# A nanobody against glutaredoxin, substitution by substitution

The binder covers a surface of glutaredoxin from Pseudomonadota where helices meet loops. The helices present aromatic rings, a methionine and several charged side chains, while the neighbouring loops add an exposed phenylalanine and some smaller residues.

The target sequence is: MSNIIIYTSTFCPYCTMAKRLLDKKGAVYSEINVDAEPGLRQEMVLKTKRRTVPQIYIGDFHVGGFDDLYALEQQSRLDPLLTS

The starting nanobody (VHH) is: EVQLVESGGGLVQPGGSLTLSCAASGFTFSYALMAWYRQAPGKKRELVAYIDFFRDTWYMDSVKGRFTISRDNAKNSVYLQMNSLRAEDTAVYYCAKLAEGADIEDPDELKYWGQGTLVTVSS

A model of the two together, with the target as the first chain:
Amino acid sequence: MSNIIIYTSTFCPYCTMAKRLLDKKGAVYSEINVDAEPGLRQEMVLKTKRRTVPQIYIGDFHVGGFDDLYALEQQSRLDPLLTS
Amino acid sequence: EVQLVESGGGLVQPGGSLTLSCAASGFTFSYALMAWYRQAPGKKRELVAYIDFFRDTWYMDSVKGRFTISRDNAKNSVYLQMNSLRAEDTAVYYCAKLAEGADIEDPDELKYWGQGTLVTVSS
Repeated sequence: MSNIIIYTSTFCPYCTMAKRLLDKKGAVYSEINVDAEPGLRQEMVLKTKRRTVPQIYIGDFHVGGFDDLYALEQQSRLDPLLTS
Repeated sequence: EVQLVESGGGLVQPGGSLTLSCAASGFTFSYALMAWYRQAPGKKRELVAYIDFFRDTWYMDSVKGRFTISRDNAKNSVYLQMNSLRAEDTAVYYCAKLAEGADIEDPDELKYWGQGTLVTVSS
């Protein structure tokens, strides 16, 4: 199972949808809430070049946000990534 | 082109019920996060409820237990069932499509709104 990280914020409906999709796949992930500590959002922006949440990694692969995660599912590419 | 058309507003007595409808077109409705906002006279527009792709819902505290949001993906429609209406529920109600990355508590960041439907709760 690949190491999965999801960057989230407080009150983020798209973060909830992304976690729900991962949960339906049986994936185990670590959540980093960028509102939990000062500087976490800036660290996310530096790493991802994106200011928005969610941001999802599967291993070293930057998936992107919920739309990107769901696109992988629609293309039948998500399951192979989760089990690689 | 995104289009959102609200209907179902009207005048109702306190304690009464109304069902609001929003017909949507111009986007893939089944994947959209949909919401109802309202704007009372002299106040800012505020988020009332949303329903996501998985049909999970959220409600503002003052309407929780009284309002129910639902969606019918076959009809590209979202609904707001409003029960136990109070005078403070009087407002123009707007249907909205919530984009990923938008601050849903900041109405100025939302791009796609309907024209609104007026709900008046009065004796």

Residues are numbered sequentially along each chain, without an antibody numbering scheme. All structures are predicted, and the effect of each substitution is inferred from how a model rates the interface, with nothing measured. Each design is made from and compared with the parent, meaning the best design so far.

## The CDR2 and CDR3 side of the interface

Problem: What does W58F, in the binder's CDR2, do to the starting design?

Solution: It is predicted to weaken binding. W58 rests against target F11, and with phenylalanine in its place the model cannot position the binder reliably. An aromatic ring alone seems insufficient, perhaps because the broader face of tryptophan is needed to cover F11.

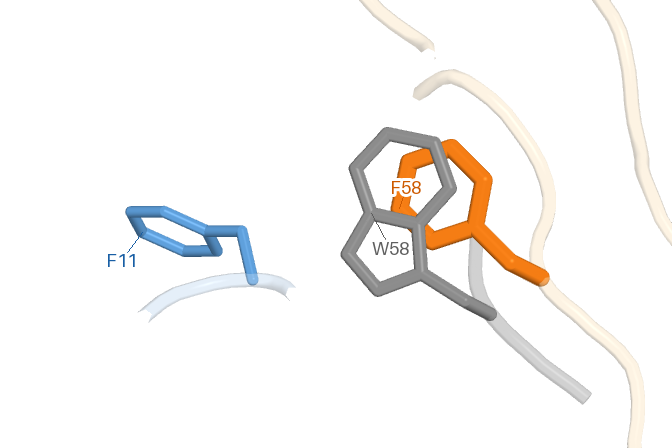
W58F is shown beside target F11, with the old side chain in gray, the new one in orange and the target's residues in blue. Here and below, any dashes link polar atoms that lie close in one sampled model; some don't hold up in repeat predictions, and the text doesn't count them.

Problem: How does A99E, in CDR3, fare?

Solution: This design scores above the starting one and becomes the parent. Glutamate only grazes target Y14, as alanine does. Elsewhere, binder E100 gains contact with target P54, while binder Y31 stops lying against target Q74. The benefit may come indirectly from how CDR3 sits, since the contacts at position 99 do not explain it.

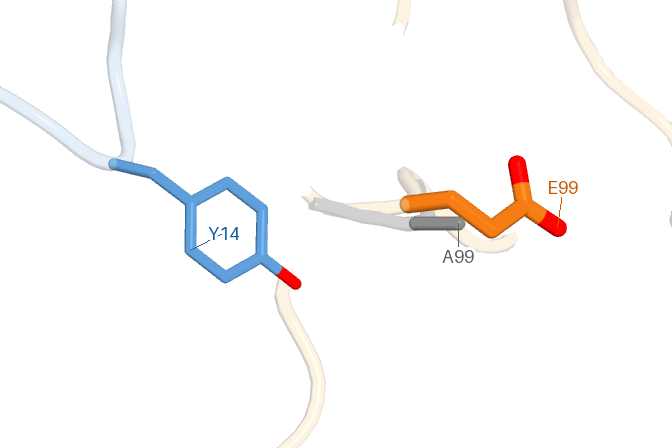
A99E is shown next to target Y14.

Problem: What happens when F53W in CDR2 is combined with E100M in CDR3?

Solution: The pair comes out far behind in the prediction. In the parent, F53 meets target Y70, and E100 lies against target Y14, P54, G65 and F66 while hydrogen bonding to the backbone of F66 and D67. The new design has no dependable modelled arrangement. Methionine cannot reproduce the carboxylate's hydrogen bonds and tryptophan adds bulk, but their effects cannot be separated.

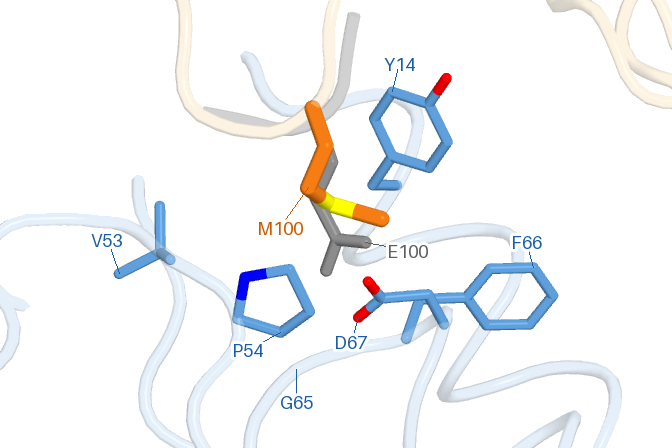
E100M is shown among target Y14, V53, P54, G65, F66 and D67.

## Around target P13, Y14 and M17

Problem: What is the effect of Y50M, in CDR2?

Solution: The design scores about level with the parent, which is kept. Methionine touches target F11 and P13 just as tyrosine does, and binder E100 gains contact with target D67. Position 50 appears to supply nonpolar surface, with no particular need for a ring or a hydroxyl.

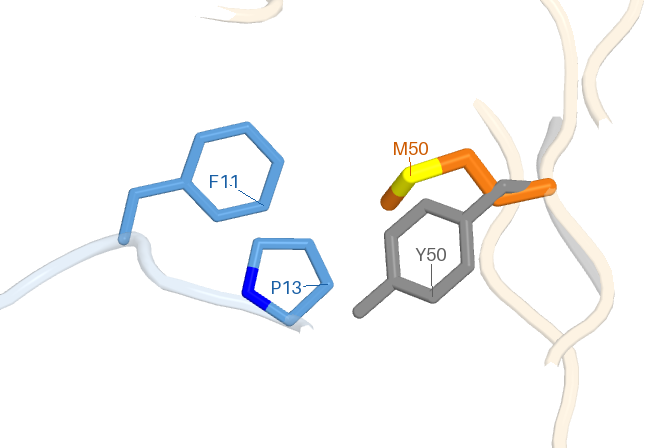
Y50M is shown with target F11 and P13.

Problem: How does a design with L33K in CDR1 and L98V in CDR3 compare?

Solution: It scores far below the parent. L33 sits against target P13, Y14 and M17, and L98 makes a backbone hydrogen bond to Y14. With both replaced, the binder's placement becomes uncertain. Burying a lysine charge on this largely nonpolar patch is a plausible cost, though the valine may contribute too.

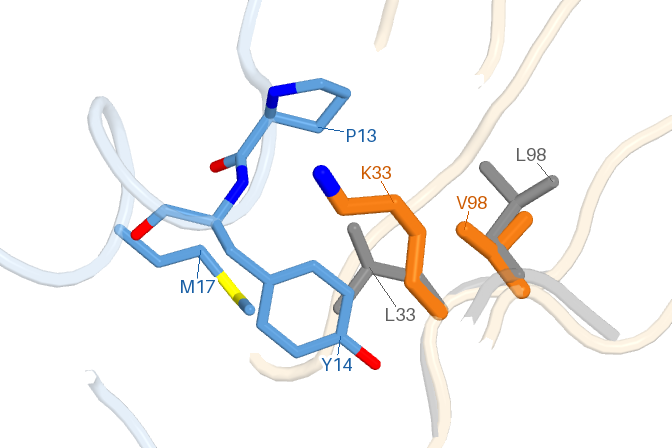
L33K and L98V are laid onto the earlier design's pose, beside target P13, Y14 and M17.

Problem: What does L33M do as a single substitution?

Solution: It is expected to reduce affinity sharply. The model no longer settles on a complex, so nothing can be said to replace leucine's contacts with target P13, Y14 and M17. Since methionine is also nonpolar, the result suggests that shape matters here, with branched leucine fitting better than a longer, flexible chain.

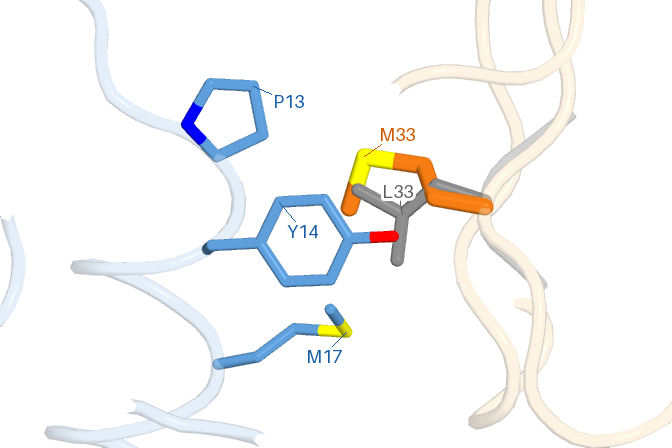
L33M is shown against target P13, Y14 and M17.

Problem: What about L33V together with D52M, in CDR2?

Solution: This design comes out behind in the prediction. V33 keeps leucine's partners and adds a backbone hydrogen bond to target Y14. In the parent, D52 touches target M17 and forms a salt bridge with target R20, whereas M52 reaches P13, T16 and M17 but gives up the bridge. Binder F54 also loses target K24. The added contacts may not repay the lost charge pair, although neither substitution is tested alone.

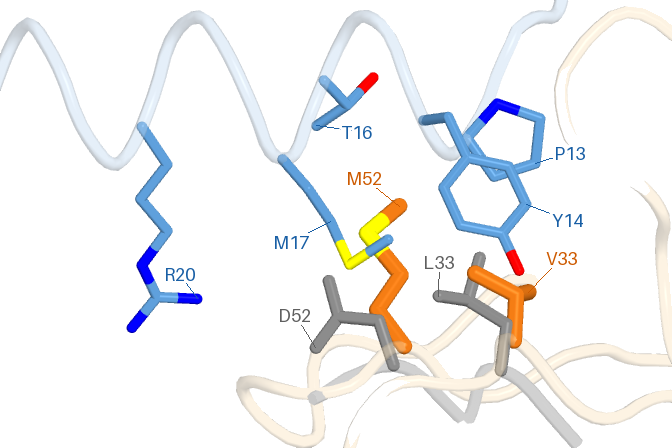
L33V and D52M are shown with target P13, Y14, T16, M17 and R20.

## From target F11 across to the Y70 helix

Problem: How does the CDR2 substitution W58N fare?

Solution: It scores below the parent. Asparagine is small and polar, offering little of the surface that tryptophan lays against target F11, and the predicted complex becomes unreliable. As with phenylalanine, loss of the large ring system is a likely cause.

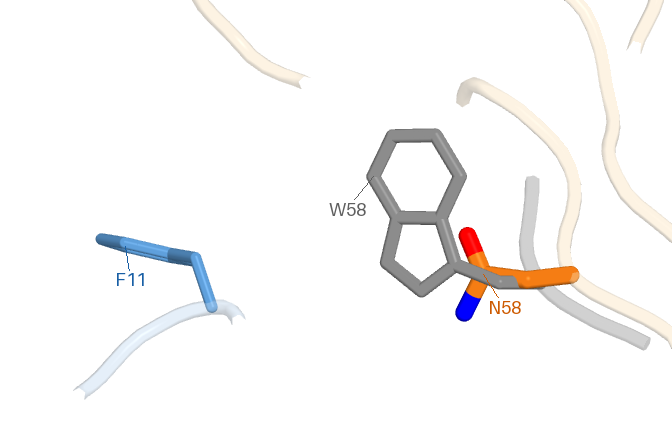
W58N is shown near target F11.

Problem: What follows from E100V alone, in CDR3?

Solution: Binding is predicted to weaken greatly. Valine is shorter than glutamate, its side chain cannot hydrogen bond to the backbone of target F66 and D67, and the model finds no convincing placement. Backbone NH groups at the start of a helix commonly welcome a carboxylate. That may be why glutamate suits this spot despite the nearby negative charge of D67.

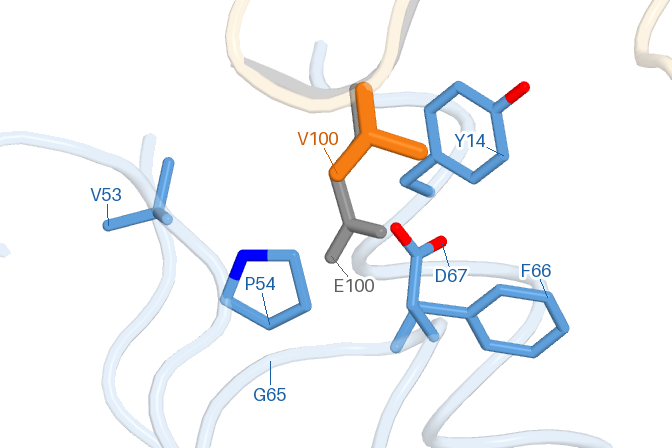
E100V is shown among target Y14, V53, P54, G65, F66 and D67.

Problem: What does Y31D, in CDR1, change?

Solution: It is expected to enhance affinity, and joins A99E in the parent. Tyrosine lies against target Y70, which aspartate hardly reaches. Meanwhile binder F53 gains contact with target F66, and binder F54 loses target L21 and K24. Removing the large ring may let CDR2 settle differently, so a design can improve even as the substituted residue makes less contact.

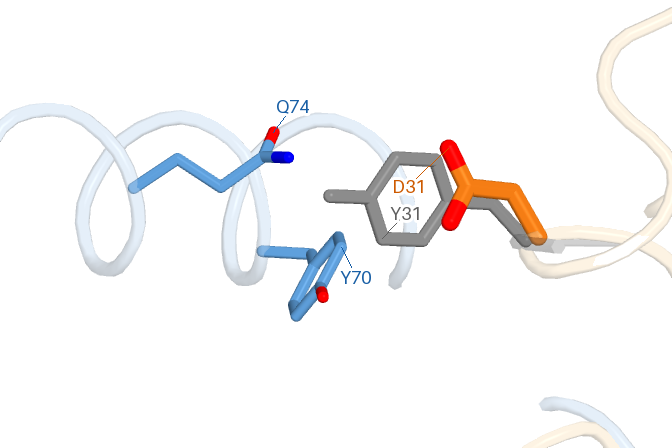
Y31D is shown with target Y70 and Q74.

## The target loops carrying F11 and T52

Problem: How does E105W, in CDR3, compare with the parent?

Solution: It falls far behind in the prediction. E105 is among the binder residues surrounding target F11, and tryptophan leaves the model unsure where the binder belongs. Pairing rings can look attractive, but there may be no room for one here, or glutamate may help to hold the shape of CDR3.

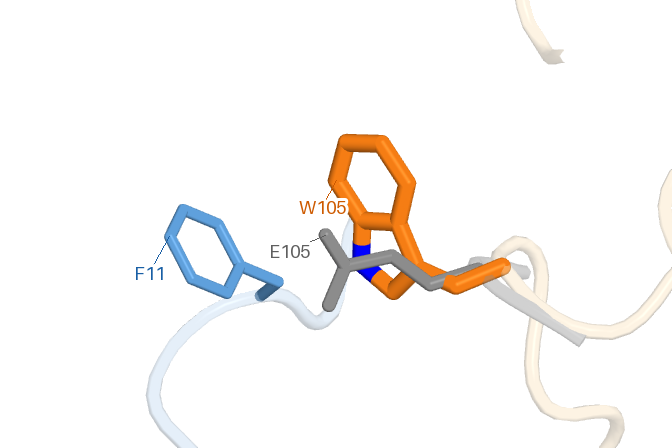
E105W is shown beside target F11.

Problem: What is the result of G101F, also in CDR3?

Solution: The design scores below the parent. Glycine only brushes target T52 and V53, and phenylalanine makes fuller contact with both. However, the backbone hydrogen bond between binder L98 and target Y14 disappears. Glycine may permit a loop conformation that is worth more than the added contact.

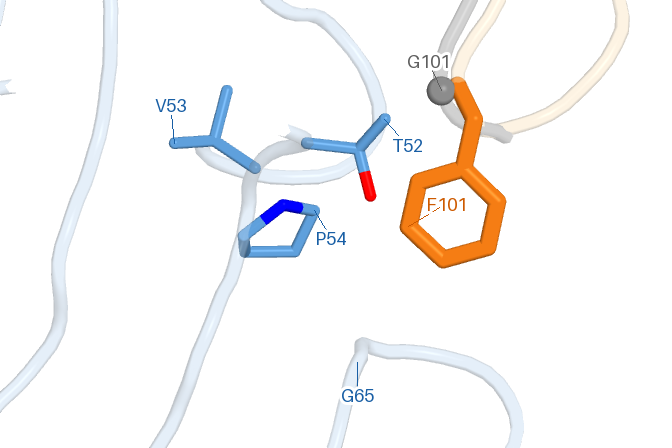
G101F is shown with target T52, V53, P54 and G65.

Problem: What happens with W58D, which puts a charge into CDR2?

Solution: Predicted binding weakens. Aspartate holds no consistent contact with the target, and both framework L47 and CDR2 Y50 of the binder lose target F11 as well. This suggests that tryptophan supports a whole cluster around F11, beyond its own contact.

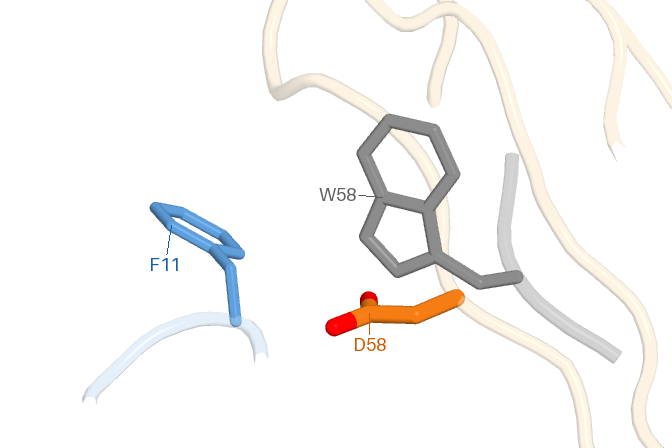
W58D is shown near target F11.

Problem: And W58V, with a nonpolar side chain at the same position?

Solution: This too is expected to reduce affinity. Valine fails to engage the target consistently, and binder L47 and Y50 again part from target F11. Nonpolar character apparently cannot make up for the reach and breadth of tryptophan.

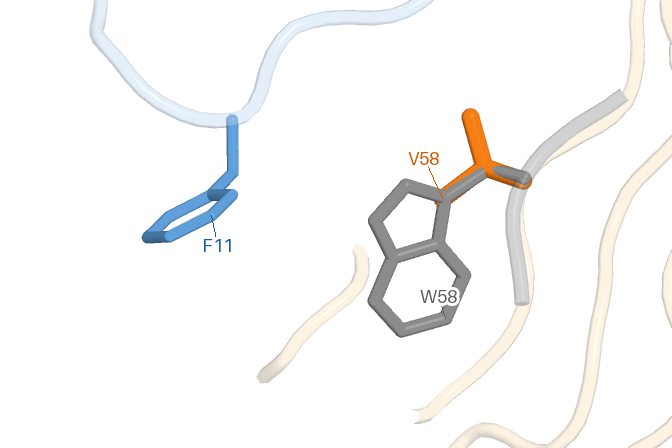
W58V is shown next to target F11.

## The target's helical face and its edges

Problem: How does the combination of F53I in CDR2 and L98M in CDR3 fare?

Solution: It scores far above the parent, and both substitutions are carried forward. I53 touches target M17, F66 and Y70, as F53 does in the parent. M98 only skims target Y14, without the backbone hydrogen bond of L98, and binder E100 trades contact with target P54 for D67. Isoleucine may fit its nonpolar patch more comfortably, but the contacts do not explain so large a gain, and neither substitution can be credited alone.

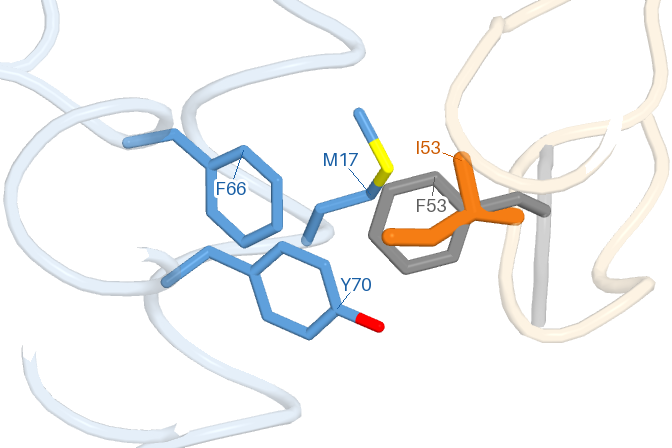
F53I is shown against target M17, F66 and Y70.

Problem: What does M98I do to this new parent?

Solution: The prediction is essentially unchanged, and M98 stays. Isoleucine restores the backbone hydrogen bond to target Y14 with no evident benefit. Either nonpolar side chain seems acceptable at this CDR3 position, and the bond alone is a poor guide to the outcome.

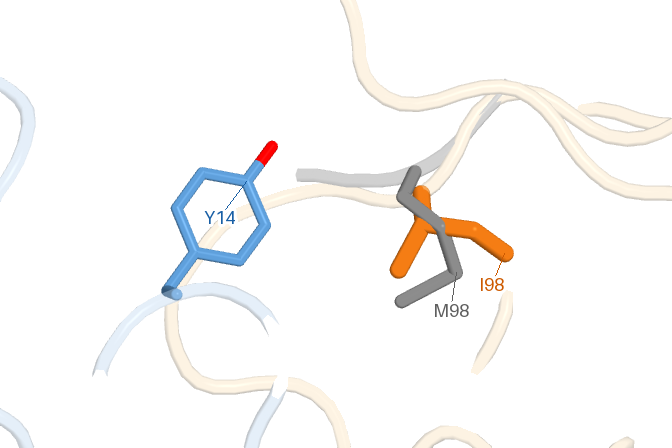
M98I is shown beside target Y14.

Problem: What comes of D31H in CDR1 along with I53M in CDR2?

Solution: Together they are predicted to weaken binding. D31 makes only glancing contact with target Y70 and Q74, whereas histidine rests on Y70. M53 retains isoleucine's partners, target M17, F66 and Y70. A ring at position 31 could be unfavorable, in keeping with Y31D, but methionine's flexibility could equally be responsible.

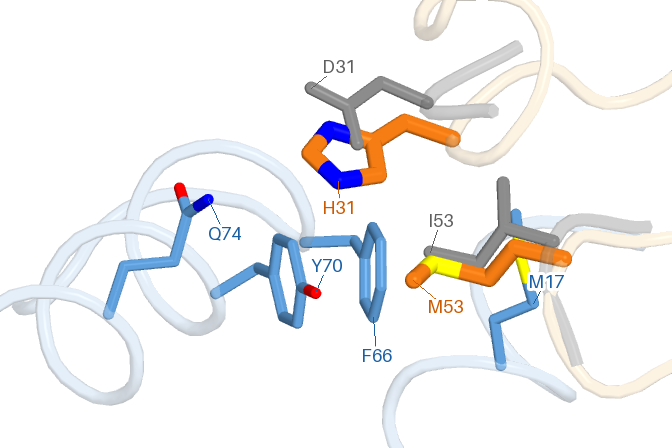
I53M and D31H are shown with target M17, F66, Y70 and Q74.

Problem: How does W58D behave in the parent that now carries I53 and M98?

Solution: It comes out far behind in the prediction. Aspartate scarcely reaches target F11, where tryptophan makes firm contact. The gains elsewhere do not appear to relieve the need for a large ring at this position.

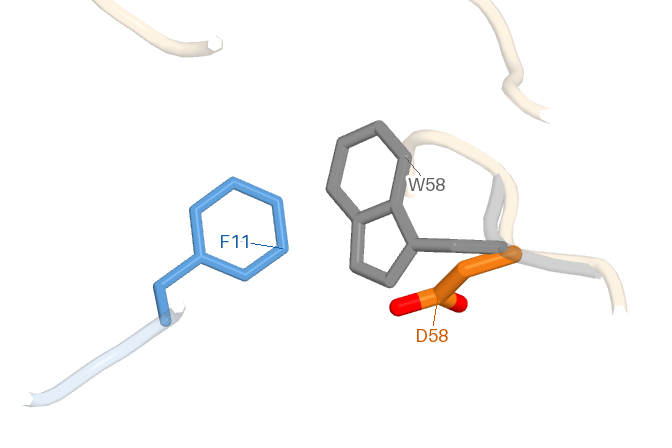
W58D is shown with target F11.

Problem: What is the effect of M98R, in CDR3?

Solution: It scores below the parent. Like isoleucine, arginine makes the backbone hydrogen bond to target Y14 that methionine lacks, so that contact does not account for the result. A long, charged side chain may be harder to accommodate here than a nonpolar one.

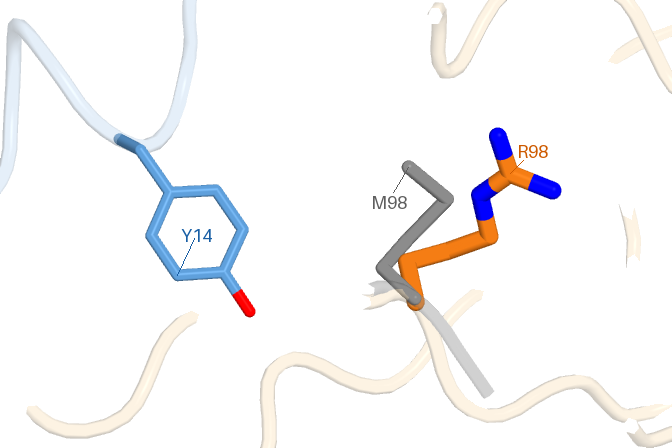
M98R is shown next to target Y14.

## The whole interface

The best design overall carries Y31D, F53I, L98M and A99E. It scores far above the starting design, and its interface is predicted with confidence.

Its sequence is: EVQLVESGGGLVQPGGSLTLSCAASGFTFSDALMAWYRQAPGKKRELVAYIDIFRDTWYMDSVKGRFTISRDNAKNSVYLQMNSLRAEDTAVYYCAKMEEGADIEDPDELKYWGQGTLVTVSS

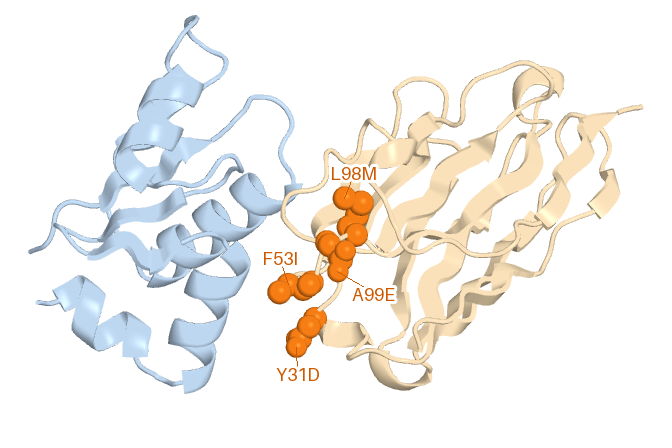
The whole final complex is shown with the target in pale blue, the binder in pale orange and the side chains that differ from the start as orange spheres.

The predictions favor a binder that surrounds target F11 with L47, Y50, W58, I104 and E105. Tryptophan at position 58 outscores every replacement tried, while position 50 accepts tyrosine or methionine. Against target P13 and Y14, the preference is for leucine at binder position 33. The backbone of target F66 and D67 is best served by the hydrogen-bonding carboxylate of binder E100.

On the helical face, the favored design covers target M17, F66 and Y70 with nonpolar I53 and F54, and pairs binder D56 with target R20. Support for I53 comes only in combination with M98, and position 98 accepts isoleucine about equally well. Acidic residues are favored at binder positions 31 and 99, although they make little direct contact.

The predictions argue against shrinking binder W58, putting a longer chain in place of L33, removing the carboxylate of E100, placing arginine at position 98, or introducing large rings at 101 and 105. Added contact alone is no reason to expect stronger binding to this surface.